# Designing a minibinder against a MarR family regulator

A tyrosine stood out on the target's first helix, its ring offering a packing surface and its hydroxyl a hydrogen bond. That target was a MarR family winged helix-turn-helix transcriptional regulator from Eubacteriales, and the binder was a three-helix protein of 74 residues. All structures and binding outcomes here were computed, not measured in a laboratory.

Target sequence: MTNEKVKRMLDACYQAKRIRELLPPLPQGVMPSYIQYMDTIQKLEKQGIKVKISDISDAMNLPRPGVTRTVKEMEAKGYLHKFASKEDGRVTYIAITEEGKKLSQKYDKDYDMLPSK

Starting binder: SNEELTEEMISVFKMMLEALENKDFETFLEIFDKYEDKIEEFARLVEGEDIEEIDILADEVEEALENLLRYEFN

Here is the predicted structure of the unmutated complex.
Amino acid sequence: MTNEKVKRMLDACYQAKRIRELLPPLPQGVMPSYIQYMDTIQKLEKQGIKVKISDISDAMNLPRPGVTRTVKEMEAKGYLHKFASKEDGRVTYIAITEEGKKLSQKYDKDYDMLPSK
Amino acid sequence: SNEELTEEMISVFKMMLEALENKDFETFLEIFDKYEDKIEEFARLVEGEDIEEIDILADEVEEALENLLRYEFN
Repeated sequence: MTNEKVKRMLDACYQAKRIRELLPPLPQGVMPSYIQYMDTIQKLEKQGIKVKISDISDAMNLPRPGVTRTVKEMEAKGYLHKFASKEDGRVTYIAITEEGKKLSQKYDKDYDMLPSK
Repeated sequence: SNEELTEEMISVFKMMLEALENKDFETFLEIFDKYEDKIEEFARLVEGEDIEEIDILADEVEEALENLLRYEFN
């Protein structure tokens, strides 16, 4: 019955909200989305992909302008690094810095909501 | 009408699922906080009904969230 399925979904929503309320706060200036971006970039790198804005946009199902802005913010804060393709200098790749890897490792289990199925 | 409420809930569940699929947990929580009471009222109003699109969306949202809970505590 539909009411039973909606109630089961509601229970899951309340559980997730309770878990979020118990999570340790992120460091000042760190948005939860930064953890998700770094997780996505790492997964793409494991697939052998040299990561571009379009790859992140496609993988996360987010508009490219928003992805570009977030990547710029993360680079300015030292979590990502942009570099030009040696084969085509107009192509820009994105990699996680050592500081980004430390942040991701520390908070990945706490803020990774949607593991691969 | 119940039909209008049903269409609204379909839209809300799709937004919640899209946020989860986009790994945007904070947006999911914002949507849930905004519509929580309305979703509870909807569940009471559809008692004894079978609405396939709602069933599918509710199952998908629940599964996405349960996977989160399983990984965080296991």

In the starting model, the binder covered that tyrosine, Tyr14, and a nonpolar stripe formed by the target's Val6, Met9, Leu10 and Cys13. Acidic binder residues paired with the flanking lysines and arginines. Each mutant was made from the best binder so far, the incumbent, and compared with it.

1. Leu29Gly, Glu40Arg and Glu72Asn together were predicted to bind worse. No reliable pose emerged to explain why. Leu29 had rested against target Lys17 and Arg20, and Glu40 had hydrogen-bonded to target Tyr14. Glycine may have cost packing and helix stability, while arginine brought positive charge toward a basic surface.

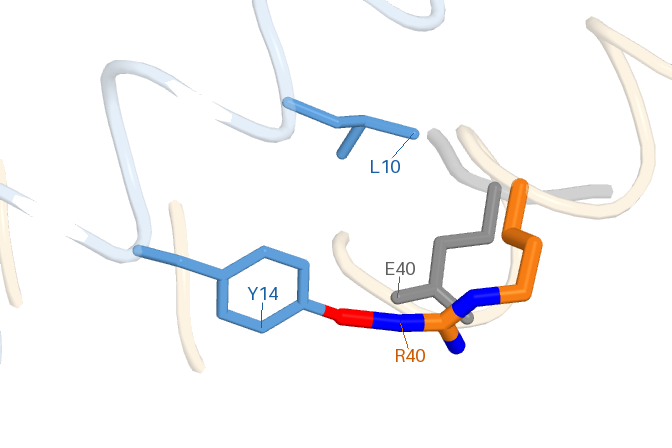
Glu40Arg beside target Leu10 and Tyr14, with the old side chain gray, the new one orange and target residues blue. These views use one predicted model apiece and draw its polar contacts as dashes; the text goes by what most predictions agree on, which may be fewer bonds.

2. Val46Leu was computed to be neutral and was dropped. Both side chains lay against target Thr2 and Asn3, so the extra carbon apparently added little.

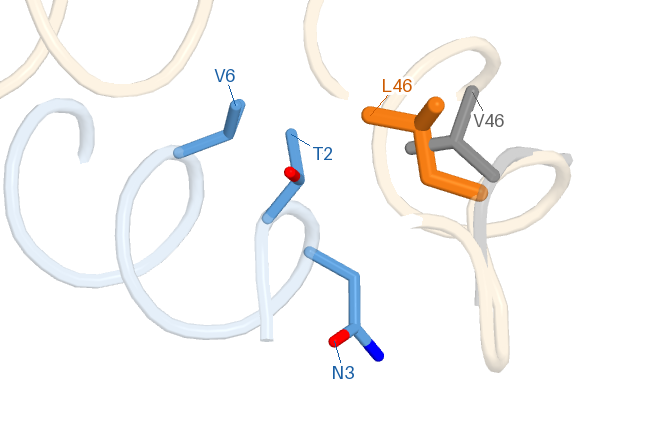
Val46Leu with target Thr2, Asn3 and Val6.

3. Combining Glu21Met, Glu36Ile and Glu63Tyr was computed to be unfavorable. Of these positions, only 36 steadily touched the target. Isoleucine still met target Tyr14 but could not hydrogen-bond to it, and the pose shifted. That loss may have contributed, though no mutation was isolated.

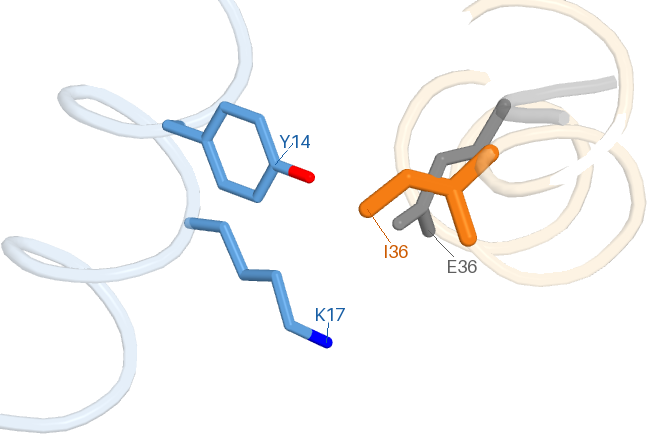
Glu36Ile with target Tyr14 and Lys17.

4. Leu20Asp alone was predicted to bind worse. Neither residue, on the binder's first helix, made lasting contact with the target. Yet the pose moved, separating binder Phe13 from target Val6 and binder Met16 from target Met9. Leucine probably supported the binder's own fold, which a charge could disturb.

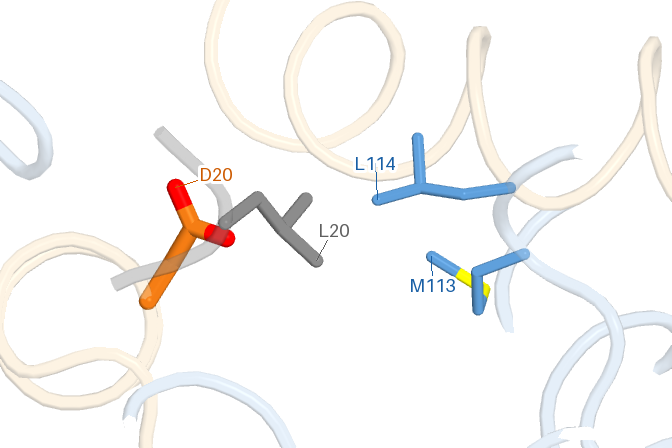
Leu20Asp with target Met113 and Leu114.

5. Leu20Asn with Glu21Asp was also computed to be unfavorable, and the binder could not be placed with confidence. Both replacements are poor helix formers, and the result was consistent with position 20 needing a nonpolar side chain.

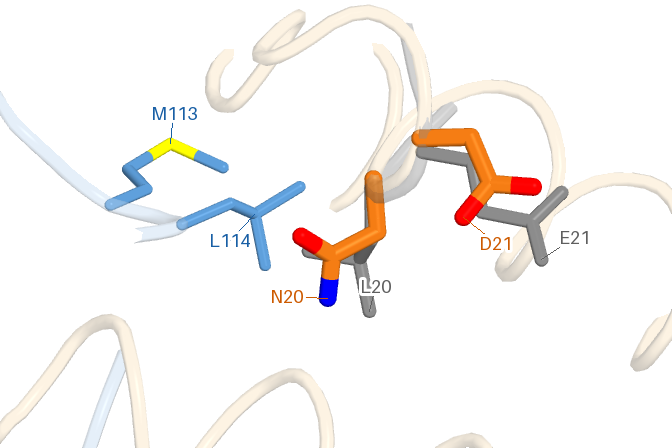
Leu20Asn and Glu21Asp overlaid on the earlier pose, with target Met113 and Leu114.

6. Ala43Glu with Glu72Met was predicted to bind better and became the incumbent. On the second helix, alanine had reached only target Val6, whereas glutamate also reached Asn3, Lys7 and Leu10. On the third, Glu72 had lacked a steady partner, but methionine settled against target Met31 and Pro32 while its backbone hydrogen-bonded to Ser33. In the shifted pose, binder Tyr71 also hydrogen-bonded to target Glu73. The wider interface plausibly explained the gain, though neither mutation could claim it alone.

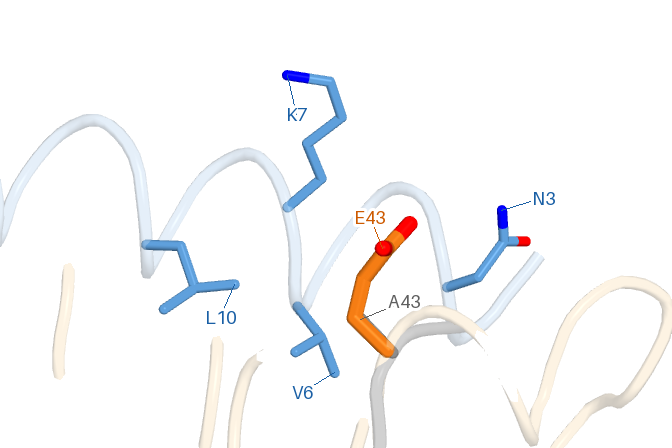
Ala43Glu with target Asn3, Val6, Lys7 and Leu10.

7. The mutant carrying Phe32Tyr, Asp55Asn and Phe73Leu was predicted to bind worse. Asn55 kept aspartate's contacts, but the more polar Tyr32 lost target Leu10 and Tyr14 as the pose shifted. Leu73 let go of target Ile19, Leu23 and Pro32, a nonpolar patch that phenylalanine had covered. Either loss could have mattered.

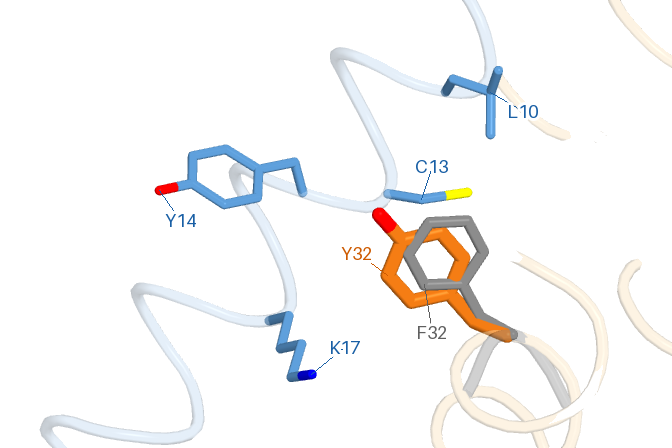
Phe32Tyr with target Leu10, Cys13, Tyr14 and Lys17.

8. Glu49Ser with Tyr71Asp left predicted binding about the same, and the incumbent stayed. Ser49 preserved the binder loop's backbone hydrogen bond to target Thr2. Asp71 gave up tyrosine's contacts with target Met31, Arg69 and Glu73, but its backbone bonded to target Ser33, perhaps in compensation.

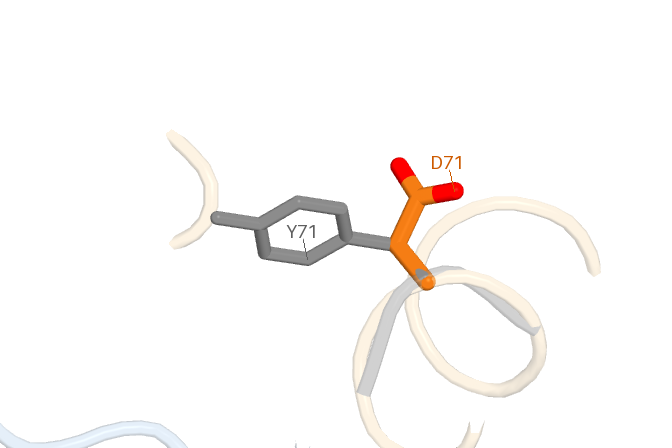
Tyr71Asp, with no target residue near enough to draw.

9. Phe25Tyr was computed to be neutral and was not kept. The ring still sat against target Ala16 and Arg20 and added a hydrogen bond to the Ala16 backbone. That bond may only have repaid the cost of removing water from the hydroxyl.

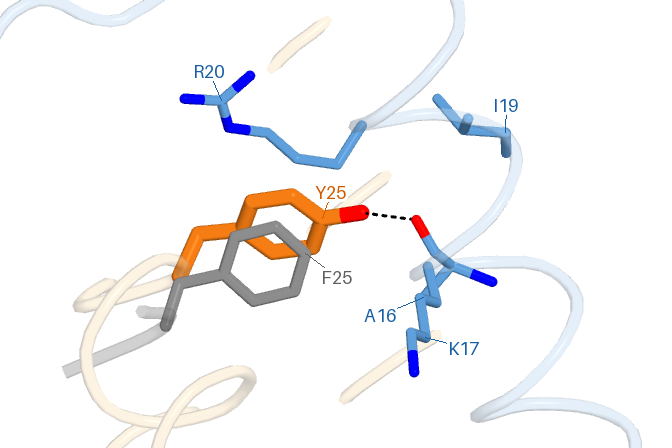
Phe25Tyr with target Ala16, Lys17, Ile19 and Arg20.

10. Asn74Thr, at the binder's C-terminus, was computed to be favorable and was carried forward. Both residues made backbone hydrogen bonds to target Tyr37 and Thr70, so the contacts did not explain the gain.

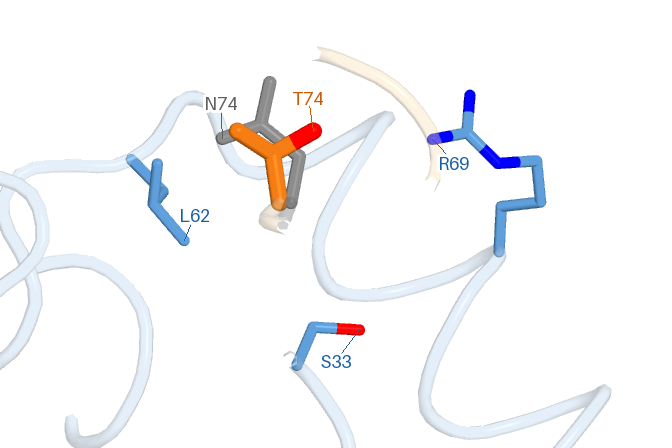
Asn74Thr with target Ser33, Leu62 and Arg69.

11. Glu49Met, Asp55Glu and Thr74Gln together were predicted to bind far worse, and gave no dependable pose. Glu49 and Asp55 had hydrogen-bonded to target Thr2, and Thr74 to target Tyr37 and Thr70. Both ends of the interface may have been disturbed at once.

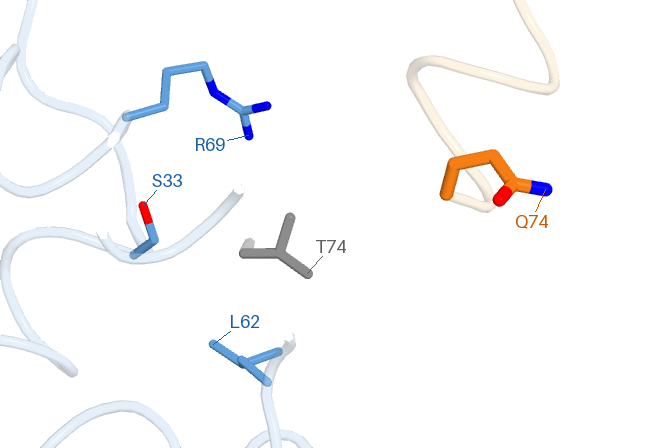
Thr74Gln overlaid on the earlier pose, with target Ser33, Leu62 and Arg69.

12. Glu36Arg with Glu63Asp was predicted to bind about as well as the incumbent, which remained. Arg36 stayed against target Tyr14 but replaced a salt bridge to target Lys17 with a close approach of like charges. Position 63 remained off the interface. That salt bridge therefore seemed dispensable.

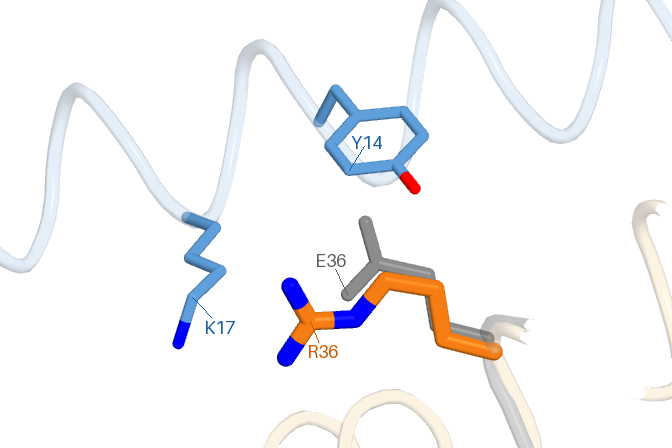
Glu36Arg with target Tyr14 and Lys17.

13. Pairing Leu69Ile with Met72Leu was computed to be unfavorable. Ile69 kept target Ile19 and added Ala16. Leu72, however, only grazed target Pro32 and Gln36, losing Met31 and the hydrogen bonds to Ser33. Branched leucine may have fitted this surface less well than flexible methionine.

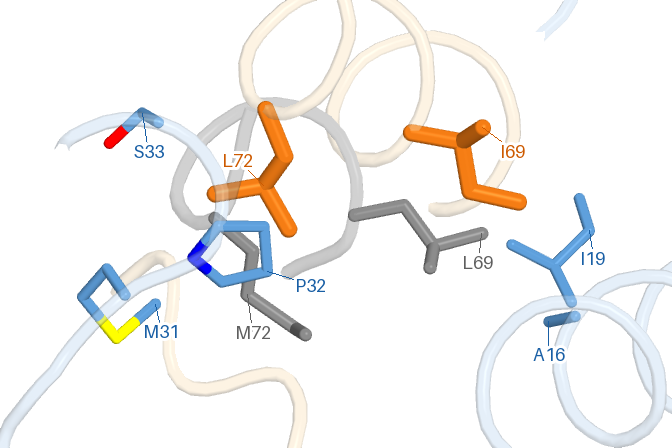
Leu69Ile and Met72Leu with target Ala16, Ile19, Met31, Pro32 and Ser33.

14. With Glu36Arg, Ile39Met and Asp50Glu, the design was predicted to bind better, and all three mutations were kept. Arg36 retained target Tyr14 without the Lys17 salt bridge, and Met39 lay on target Leu10 as isoleucine had, although other binder residues lost touch with Leu10. In the loop, Asp50 had only brushed target Thr2, while the longer glutamate rested on Met1. Since Glu36Arg had appeared in a neutral mutant, the other mutations seemed likelier contributors.

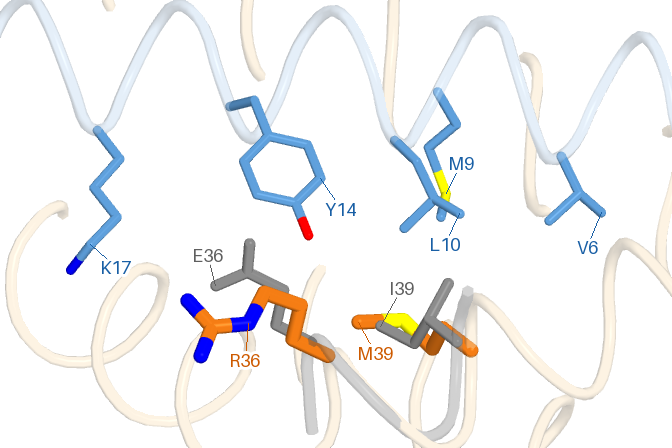
Ile39Met and Glu36Arg with target Val6, Met9, Leu10, Tyr14 and Lys17.

15. Thr74Phe was computed to be unfavorable. Phenylalanine kept threonine's backbone bond to target Tyr37 and its contact with Leu62, and also reached target Lys117. The contacts left the decline unexplained.

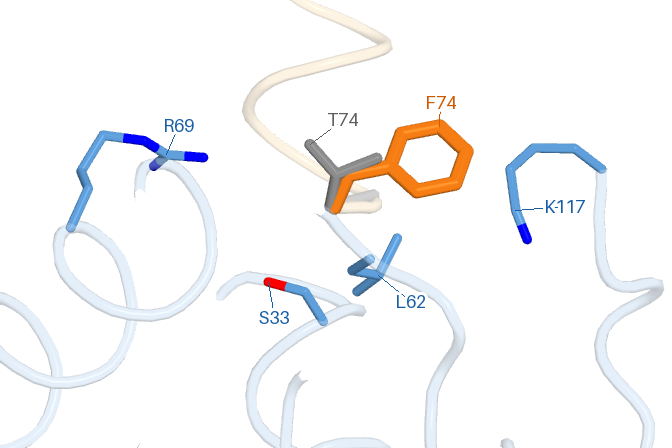
Thr74Phe with target Ser33, Leu62, Arg69 and Lys117.

16. Glu26Gly, Asp33Pro and Glu47Arg gave a mutant predicted to bind worse. Arg47 still touched target Asn3, but the salt bridges from Glu26 to target Arg20 and from Asp33 to target Lys17 disappeared. Glycine and proline may also have destabilized the binder's second helix.

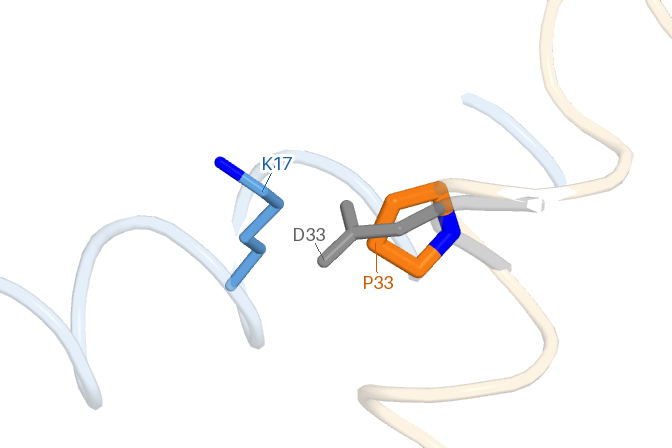
Asp33Pro with target Lys17.

17. Asp33Gln, Glu40Met and Phe73Leu were jointly computed to be unfavorable. Gln33 touched target Lys17 without the salt bridge, Met40 lost the hydrogen bond to target Tyr14, and Leu73 kept target Pro32 but not Ile19 or Leu23. Any of these losses could have contributed.

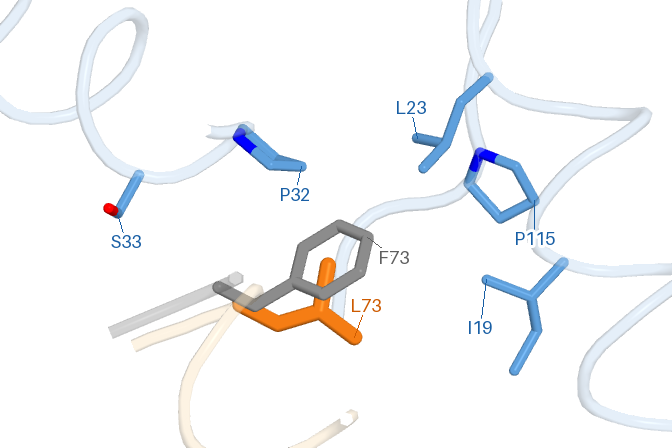
Phe73Leu with target Ile19, Leu23, Pro32, Ser33 and Pro115.

The best design was mutant 14, carrying Glu36Arg, Ile39Met, Ala43Glu, Asp50Glu, Glu72Met and Asn74Thr. It was predicted to bind far better than the starting binder, with a confidently modelled interface.

Final binder: SNEELTEEMISVFKMMLEALENKDFETFLEIFDKYRDKMEEFERLVEGEEIEEIDILADEVEEALENLLRYMFT

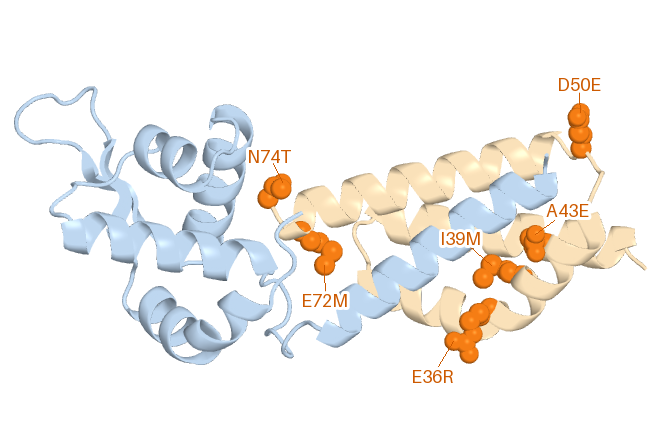
The final complex, with the target pale blue, the binder pale orange and the mutated side chains as orange spheres.

The predictions favored a binder that covered the target's first helix with nonpolar side chains, including Phe13, Phe25, Leu29, Phe32, Met39 and Leu65. Around them, binder Glu26, Asp33, Asp59 and Glu62 paired with target Arg20, Lys17, Lys5 and Arg8, respectively. Binder Glu40 hydrogen-bonded to target Tyr14, while position 36 accepted a long side chain of either charge.

They also favored reach at both ends: binder Glu43 and Glu50 near the target's N-terminus, flexible Met72 and aromatic Phe73 around target Pro32, and a small threonine at binder position 74. They argued against a polar residue at binder position 20 and phenylalanine at 74. Less directly, because the mutations came in groups, they disfavored glycine or proline in the second helix, leucine at 72 or 73, and removing the acids at 26, 33 and 40.